The starting design is a nanobody (VHH) directed at a RelE/ParE family toxin from a type II toxin-antitoxin system of Myxococcota. The target sequence may represent one domain of the protein.

Target: MKVVFLGRSAAQARAVEAWWRDNQGSSSLFTNELALALRLLKRAPEMGAPYAPRADRGVRRLLLRRTQYHIYYVYDRDKKVIGVLAIWSCLRGKPPKLG

Starting design: QVQLQESGGGLVQAGGSLRLSCAASGNLSNVIFMGWYRQAPGKEREFVASILSSGVINYADSVKGRFTISRDNAKNTVYLQMNSLKPEDTAVYYCAVVKPVGGGPVSSIKYWGQGTQVTVSS

This is the structural model for those sequences.
């Protein structure tokens, strides 16, 4: 099972890491929670909730409860790939653009 | 539109304790965290402790085990219990509220209190 960061999601992850480092001296709260979540997705790729606004695209959304981010992703069963589309704060009023 | 008022600073001997309070008012929707920063003379403002809206707490390494942050949600007030104080803890302590703003995936704004002086004598 592979995880790939698609579109702007890698840049979003790096921006979130930098934000935590700049605001709290360390990004480990976020990076540890993200790493655990990605390991869980590799073993249970359908654990995220279906994301209805992209129903035809198979998008799912997983909550990072501690830092309050969502991972938006797709799962390709045939290729055994998890494609991360966005990392986005739950506390923002606008959802991410997913392509 | 967030106002913050700190209290509880003062002069204390090394090994002593102080409890800081920060009352927050105004638009407190979607707060990412509330927390404490400090600025010693000639130094940059540094992170001390935070409590996220999720309830998760984070401390700077220099204060772990000595300082405890807590929150009274009904009063929108955060507290910083400072025990085993050292001369190097001498600083102006600032309360902060951090909220998201529009534009970009991580854009945010910090609201600051006016600060309260903590002086630890040896």
């Amino acid at each position: 099972m592979k995880v790939v960061f698609l579109g702007r999601s890698a840049a979003q992850a790096r921006a979130v890491e930098a934000w935590w480092r700049d605001n709290q001296g360390s990004s480990s709260l976020f990076t540890n929670e993200l790493a655990l979540a990605l390991r869980l997705l590799k073993r249970a790729p359908e654990m995220g909730a279906p994301y209805a606004p992209r129903a035809d695209r198979g998008v799912r959304r997983l909550l990072l409860r501690r830092t309050q981010y969502h991972i938006y992703y797709v799962y390709d069963r045939d290729k055994k790939v998890i494609g991360v589309l966005a990392i986005w704060s739950c506390l923002r009023g606008k959802p991410p653009k997913l392509g | 539109q967030v106002q913050l008022q700190e209290s509880g600073g003062g002069l204390v001997q090394a090994g002593g304790s102080l409890r800081l309070s920060c009352a927050a008012s105004g638009n407190l929707s979607n707060v990412i965290f509330m927390g404490w920063y400090r600025q010693a003379p000639g130094k940059e403002r540094e992170f001390v402790a935070s409590i996220l809206s999720s309830g998760v707490i984070n401390y700077a390494d220099s204060v772990k085990g000595r300082f405890t942050i807590s929150r009274d949600n009904a009063k929108n007030t955060v507290y910083l219990q400072m025990n085993s104080l050292k001369p190097e803890d001498t600083a102006v302590y600032y309360c902060a509220v951090v909220k998201p703003v529009g534009g970009g995936p991580v854009s945010s704004i910090k609201y600051w209190g006016q600060g309260t002086q903590v002086t630890v004598s040896s």

Residues are numbered sequentially along each chain, not by an antibody scheme. The binder's CDR3 lies against target A15, V16 and W19 in a helix and reaches target W88, L91 and R92, hydrogen bonding to R92 through its backbone. CDR2 meets target W20, Q24, L29, R66 and Q68, while CDR1 touches target W19, Q24 and L91. Framework residues Y37 and F47 contact target N23 and Q24, respectively.

All structures, and all gains, losses and neutral effects, are computational estimates rather than measurements. Each mutant is built on and compared with the parent, the best design up to that point. All edits are in the binder.

## Mutant 1: F33Y and S53R

F33 in CDR1 rests against target W19 and Q24, and S53 in CDR2 hydrogen bonds to target Q68. Checked in silico, the pair looks like an upgrade, and both edits enter the parent. Y33 keeps the same ring contacts, while R53 trades the hydrogen bond for packing against target Q68 and L91. The longer side chain may cover more surface, but neither edit can be credited separately.

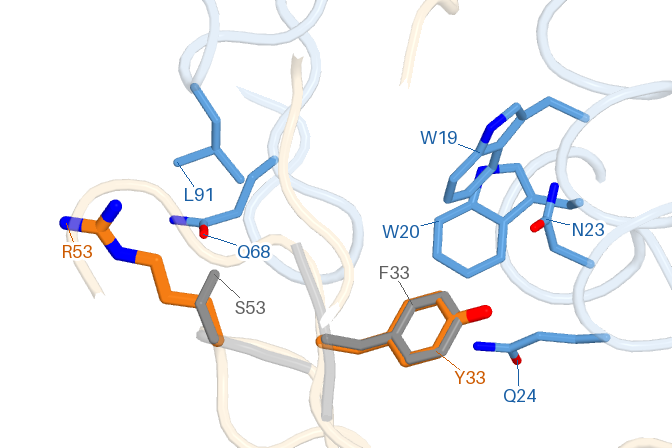
F33Y and S53R with target W19, W20, N23, Q24, Q68 and L91; in close-ups, old side chains are gray, new ones orange and target residues blue. These views use one predicted model apiece and draw its polar contacts as dashes; some don't hold up in repeat predictions, and the text doesn't count them.

## Mutant 2: S108D

S108 in CDR3 lies against target W19 and hydrogen bonds to it. The S108D variant is predicted to bind far worse. D108 retains both interactions; elsewhere, the backbone of binder V101 gains a hydrogen bond to target R92, and binder L52 loses target L29. The contacts offer little explanation, though partly burying a carboxylate beside an indole ring may be costly.

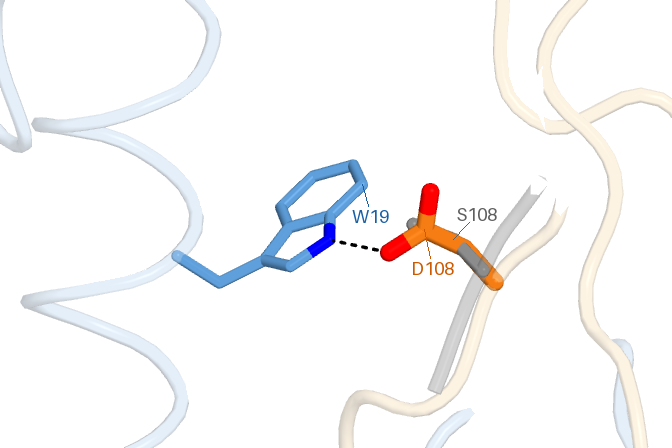
S108D beside target W19.

## Mutant 3: Y33F, S108T and I109Y

Y33 contacts target W19 and Q24, S108 engages target W19, and I109 in CDR3 has no consistent target contact. These edits likely make a looser binder than the parent. F33 and T108 keep their predecessors' contacts, and Y109 remains unengaged. Binder N58 and V101 gain hydrogen bonds, but L52 loses target L29 and V106 loses its backbone hydrogen bond to target W19. A small shift in seating is plausible, with no single edit identifiable as the cause.

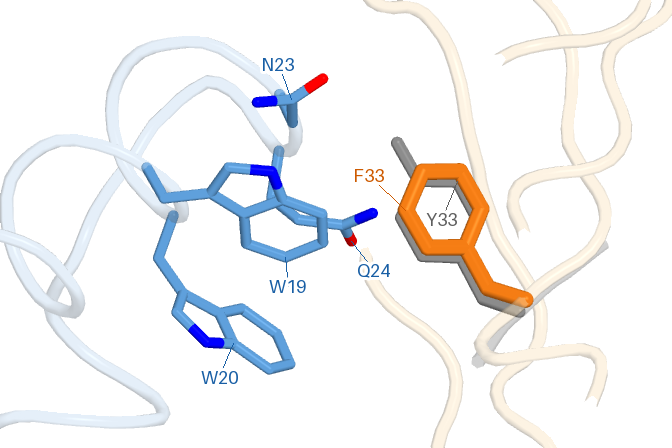
Y33F with target W19, W20, N23 and Q24.

## Mutant 4: S50L and S108I

S50 in CDR2 hydrogen bonds to target Q24, as S108 does to target W19. According to the model, the pair greatly diminishes binding. The mutant cannot be placed reliably on the target, so its contacts are unknown. Both edits replace a small hydroxyl side chain with a larger hydrocarbon, which could remove hydrogen bonds and crowd the interface.

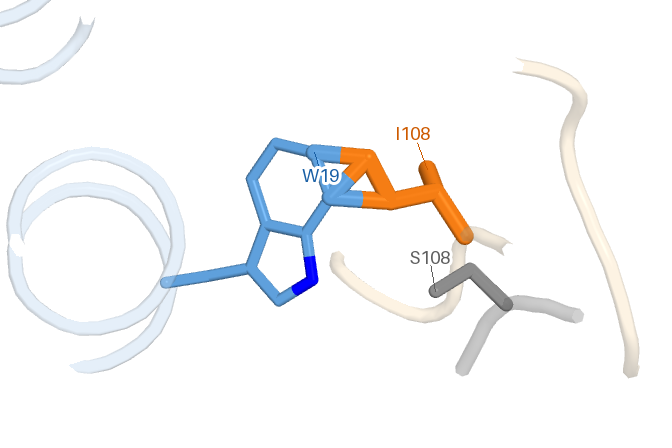
S108I beside target W19.

## Mutant 5: V101S

V101 in CDR3 only grazes target R92 in the parent. In silico, V101S looks like an improvement, and it is carried forward. S101 is just as marginal a contact, so the interface does not explain the gain. A small polar residue may simply suit this loop position better than a branched hydrophobic one.

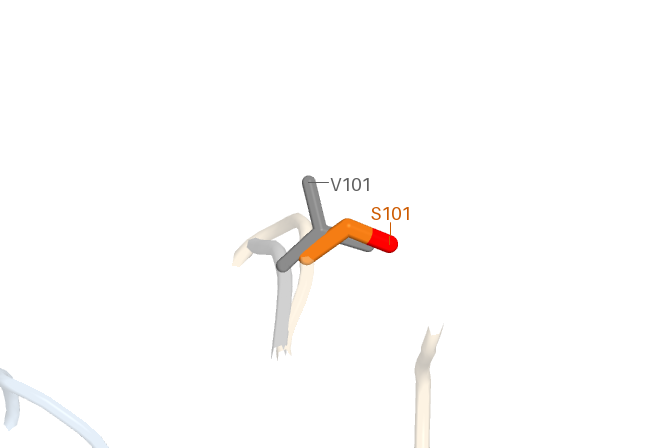
V101S, with no target residue near enough to be drawn.

## Mutant 6: L52N

L52 in CDR2 nestles against target W20 and L29. The L52N variant is predicted to bind the target far less well. N52 gives up both contacts and instead hydrogen bonds to the backbone of target R66. Binder S54 moves from target R66 to the backbone of R65, and V106 loses its hydrogen bond to target R92. A new polar bond apparently cannot replace leucine's cover of this hydrophobic patch.

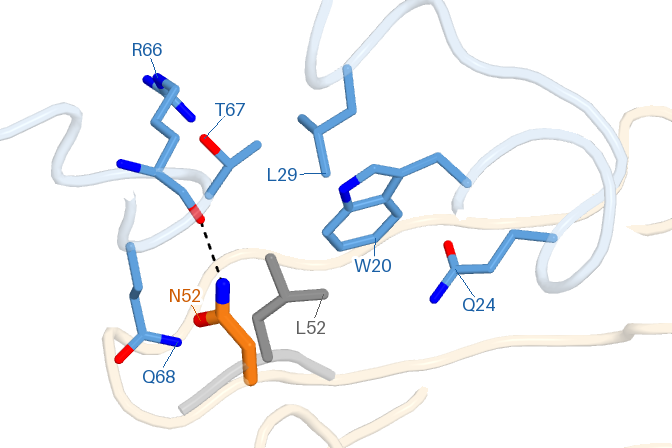
L52N with target W20, Q24, L29, R66, T67 and Q68.

## Mutant 7: P100L and V106P

In CDR3, P100 sits against target L91 and R92. V106 contacts target A15, V16 and W19, and its backbone hydrogen bonds to W19 and R92. Together the edits likely make a much looser binder than the parent. No dependable binding mode emerges. Removing one proline and adding another could reshape the loop, and P106 has no backbone NH to donate.

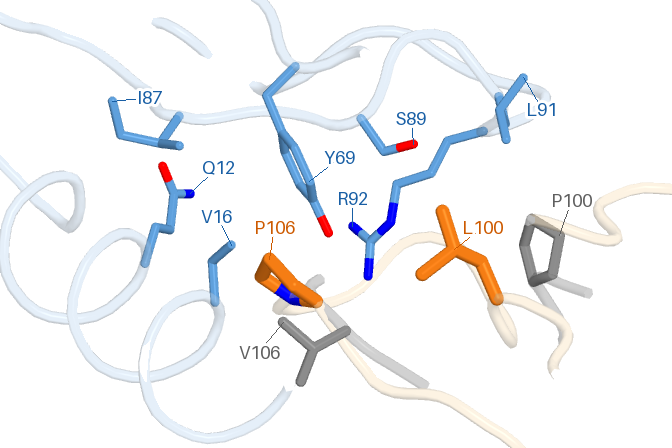
V106P and P100L with target Q12, V16, Y69, I87, S89, L91 and R92.

## Mutant 8: P100F and G103I

P100 contacts target L91 and R92, whereas G103 in CDR3 only brushes target W88. The model indicates that these edits sharply diminish binding. F100 lies against target S89 and L91, and I103 scarcely reaches target R92. Binder P105 and V106 lose their backbone hydrogen bonds to R92, and I32 loses target L91. The added bulk or altered backbone preferences probably disturb the loop's hold on R92.

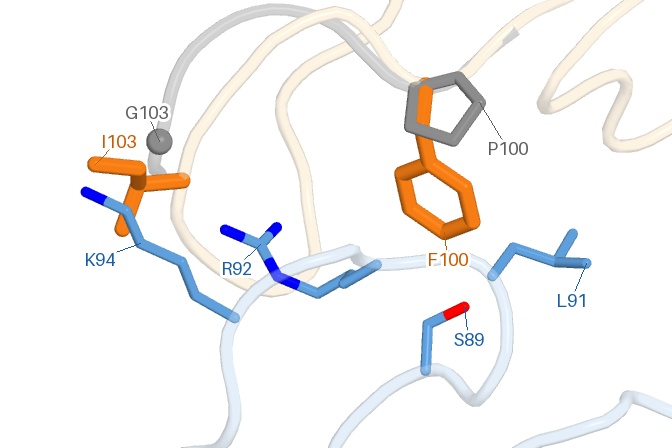
P100F and G103I with target S89, L91, R92 and K94.

## Mutant 9: V56T, G103E and S107D

V56 in CDR2 touches target L29 and R66, G103 skims target W88, and the backbone of S107 in CDR3 hydrogen bonds to target R92. Evaluated in silico, the combination looks like an upgrade, and all three edits join the parent. T56 and D107 preserve the earlier contacts, E103 lies against target K94 and forms a salt bridge with it, and binder L52 adds target T67. Acidic residues may complement this basic target loop, although the edits' shares of the gain are unresolved.

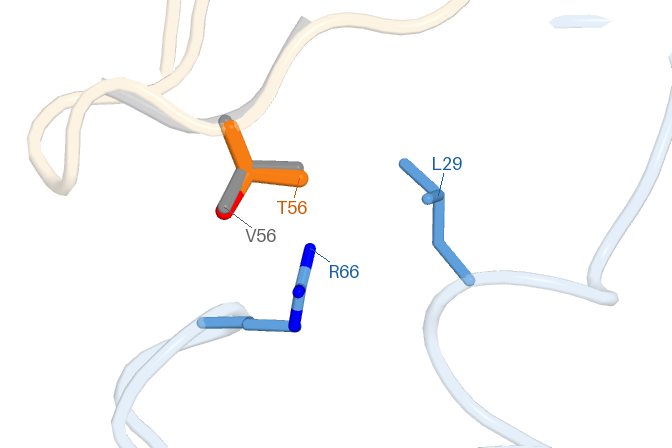
V56T with target L29 and R66.

## Mutant 10: Y33H and G104F

Y33 now contacts target W19, W20 and Q24, and the backbone of G104 in CDR3 hydrogen bonds to target R92. This variant is predicted to bind far worse than the parent. Its position on the target is too uncertain to assign contacts. Histidine offers the tryptophans a smaller, more polar ring, and phenylalanine may not fit the turn that glycine allows; either could be responsible.

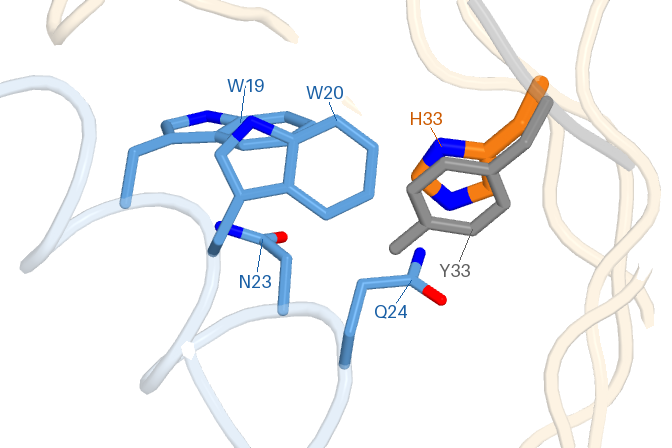
Y33H with target W19, W20, N23 and Q24.

## Mutant 11: R53L, S54D and G104W

R53 rests on target L91, S54 in CDR2 touches target R66 and hydrogen bonds to its backbone, and G104 bonds to target R92. The set likely yields a much looser binder. The model settles on no trustworthy arrangement of the complex. As in mutant 10, an aromatic residue replaces G104, which suggests little room there, but accompanying edits prevent a firm assignment.

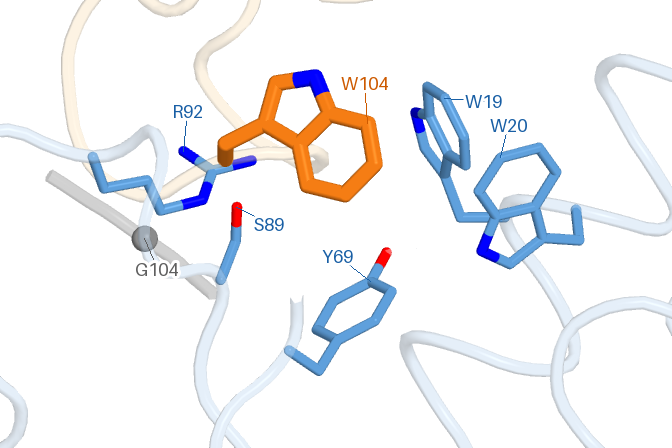
G104W, laid onto the parent's pose, with target W19, W20, Y69, S89 and R92.

## Mutant 12: S54I, S101R and V106A

S54 engages target R66, S101 is at the fringe of target R92, and V106 covers target A15, V16 and W19. By the model's estimate, these edits greatly weaken binding. I54 touches target R66 and Q68 without the hydrogen bond, which binder T56 now makes, and R101 remains peripheral. A106 keeps target W19 but no longer reaches A15 or V16. Binder P105 gains target Q12, while Y33 loses target W20 and L52 loses T67. Reduced hydrophobic packing is one plausible cause.

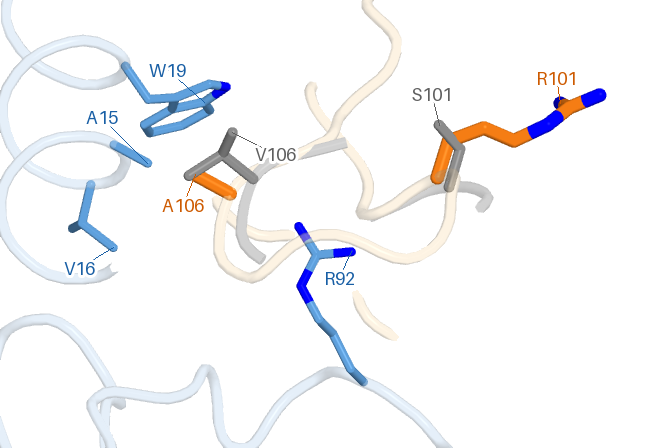
V106A and S101R with target A15, V16, W19 and R92.

## Mutant 13: S54R

S54 lies against target R66 and hydrogen bonds to its backbone. In silico, S54R looks like a downgrade. R54 forfeits these interactions, contacts target Q68 and brings its positive charge close to target R65. The lost hydrogen bond and charge repulsion probably both contribute.

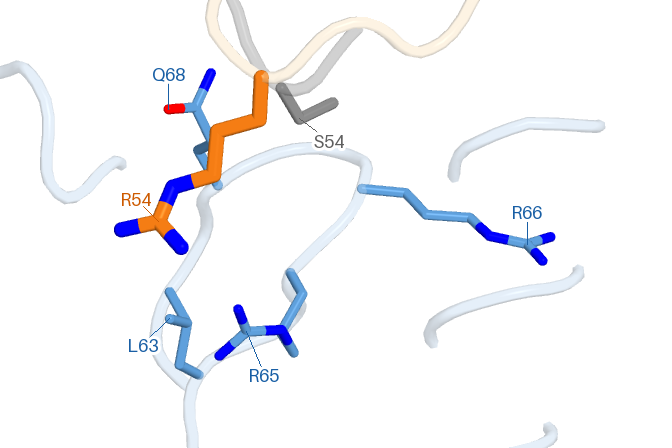
S54R with target L63, R65, R66 and Q68.

## Mutant 14: E103P

E103 contacts target K94 and forms a salt bridge with it. The E103P variant is predicted to bind about as well as the parent, which retains E103. P103 leaves K94 and makes only glancing contact with target W88. The salt bridge thus appears dispensable, unless proline compensates by stiffening the loop, and the gain in mutant 9 cannot safely be attributed to it.

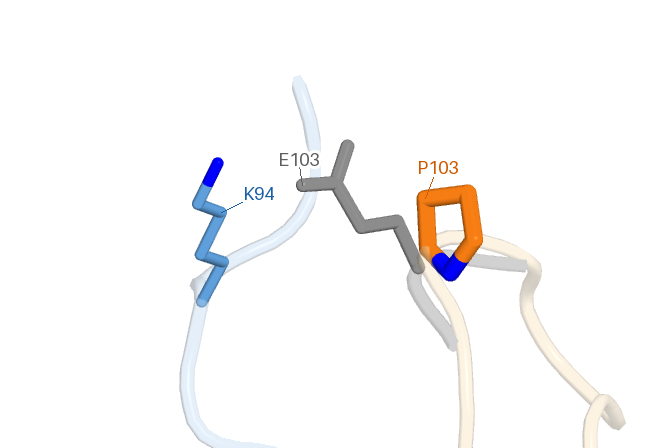
E103P beside target K94.

## Mutant 15: Y33F and I57L

Y33 contacts target W19, W20 and Q24, while I57 in CDR2 has no persistent target contact. The pair likely makes a looser binder than the parent. F33 keeps target W19 and Q24 but exchanges W20 for N23, L57 stays unengaged, and binder N58 gains a hydrogen bond to the backbone of target Q24. Together with mutant 3, this hints that tyrosine is preferred at 33, though Y33F is never tested alone.

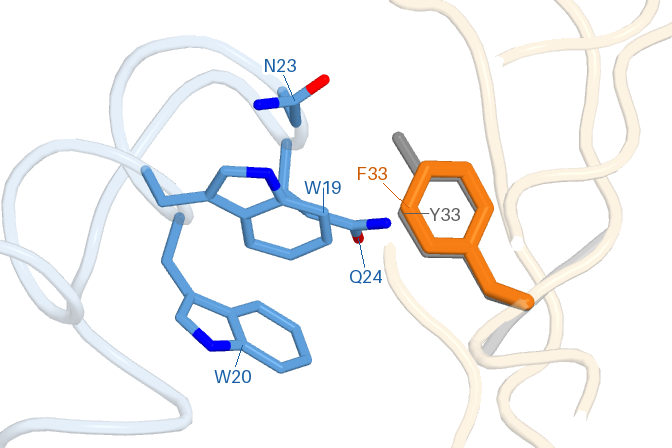
Y33F with target W19, W20, N23 and Q24.

## Mutant 16: N30Y, G102D and V106I

N30 in CDR1 and G102 in CDR3 lightly touch target L91 and R92, respectively, and V106 sits against target A15, V16 and W19. The model suggests that these edits strongly diminish binding. Y30 and D102 remain marginal. I106 keeps target A15 and V16 but loses both its packing and its backbone hydrogen bond with W19. Binder S54 gains target Q68, and E103 loses its salt bridge. Isoleucine may be too large here, although the other edits could also distort the loops.

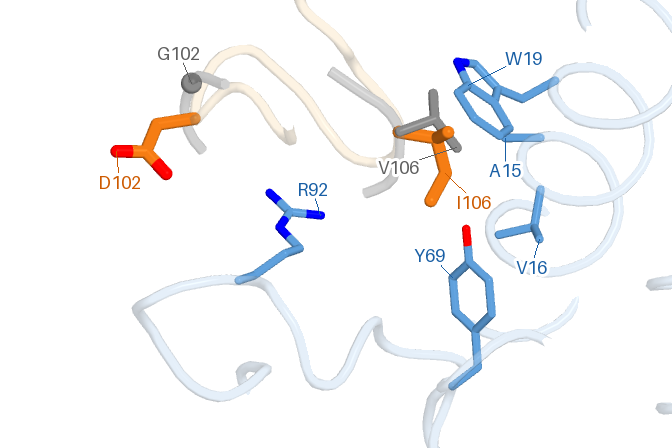
V106I and G102D with target A15, V16, W19, Y69 and R92.

## Mutant 17: D107F

The backbone of D107 hydrogen bonds to target R92. Checked in silico, D107F looks like a large downgrade. F107 loses that bond and hardly reaches R92. Since serine and aspartate both support the bond, the bulky ring probably displaces the backbone, and losing a negative charge near the arginine may add to the cost.

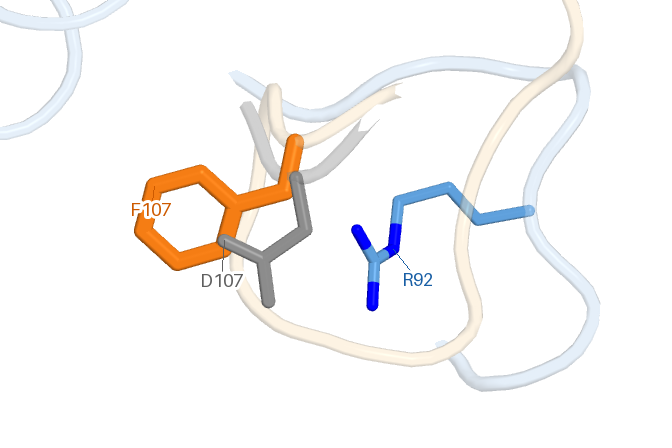
D107F beside target R92.

## Final design and target preferences

The best design is mutant 9, which carries F33Y, S53R, V56T, V101S, G103E and S107D relative to the start. It is predicted to bind far better than the starting design, and its interface is modelled with confidence.

Final design: QVQLQESGGGLVQAGGSLRLSCAASGNLSNVIYMGWYRQAPGKEREFVASILRSGTINYADSVKGRFTISRDNAKNTVYLQMNSLKPEDTAVYYCAVVKPSGEGPVDSIKYWGQGTQVTVSS

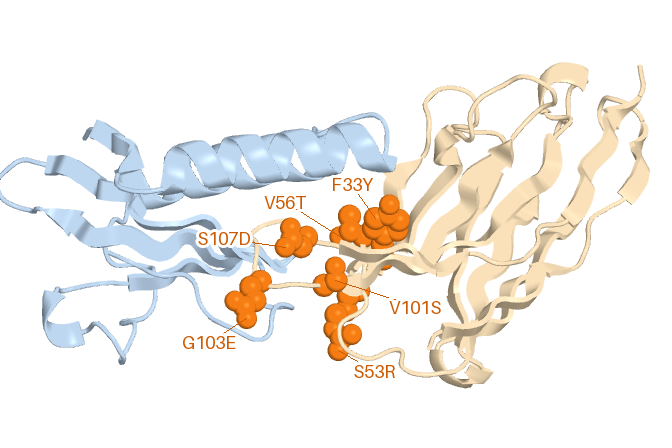
The whole final complex, with the target pale blue, the binder pale orange and side chains that differ from the start as orange spheres.

The predictions favor closely fitted hydrophobic cover of target A15, V16, W19, W20 and L29. Leucine at binder position 52 has direct support, while tyrosine at 33 and valine at 106 are supported only by combined edits. Small hydroxyl side chains at binder positions 50, 54 and 108 supply hydrogen bonds to target Q24, the R66 backbone and W19. Binder Y37, N58 and K110 add polar contacts to target N23 and Q24 but are never varied.

Around target R92, the predictions favor preserving the shape of CDR3, with P100, G104, P105 and a small polar or acidic residue at 107, so that the backbone can hydrogen bond to the arginine. Serine is preferred over valine at binder position 101, and 103 accepts either glutamate or proline. The changes to avoid are a polar replacement for L52, aspartate at 108, positive charge at 54 near target R65, and an aromatic ring at 107. Bulky residues at 100 and 104, and resizing V106, also appear unfavorable, although these are seen only alongside other edits.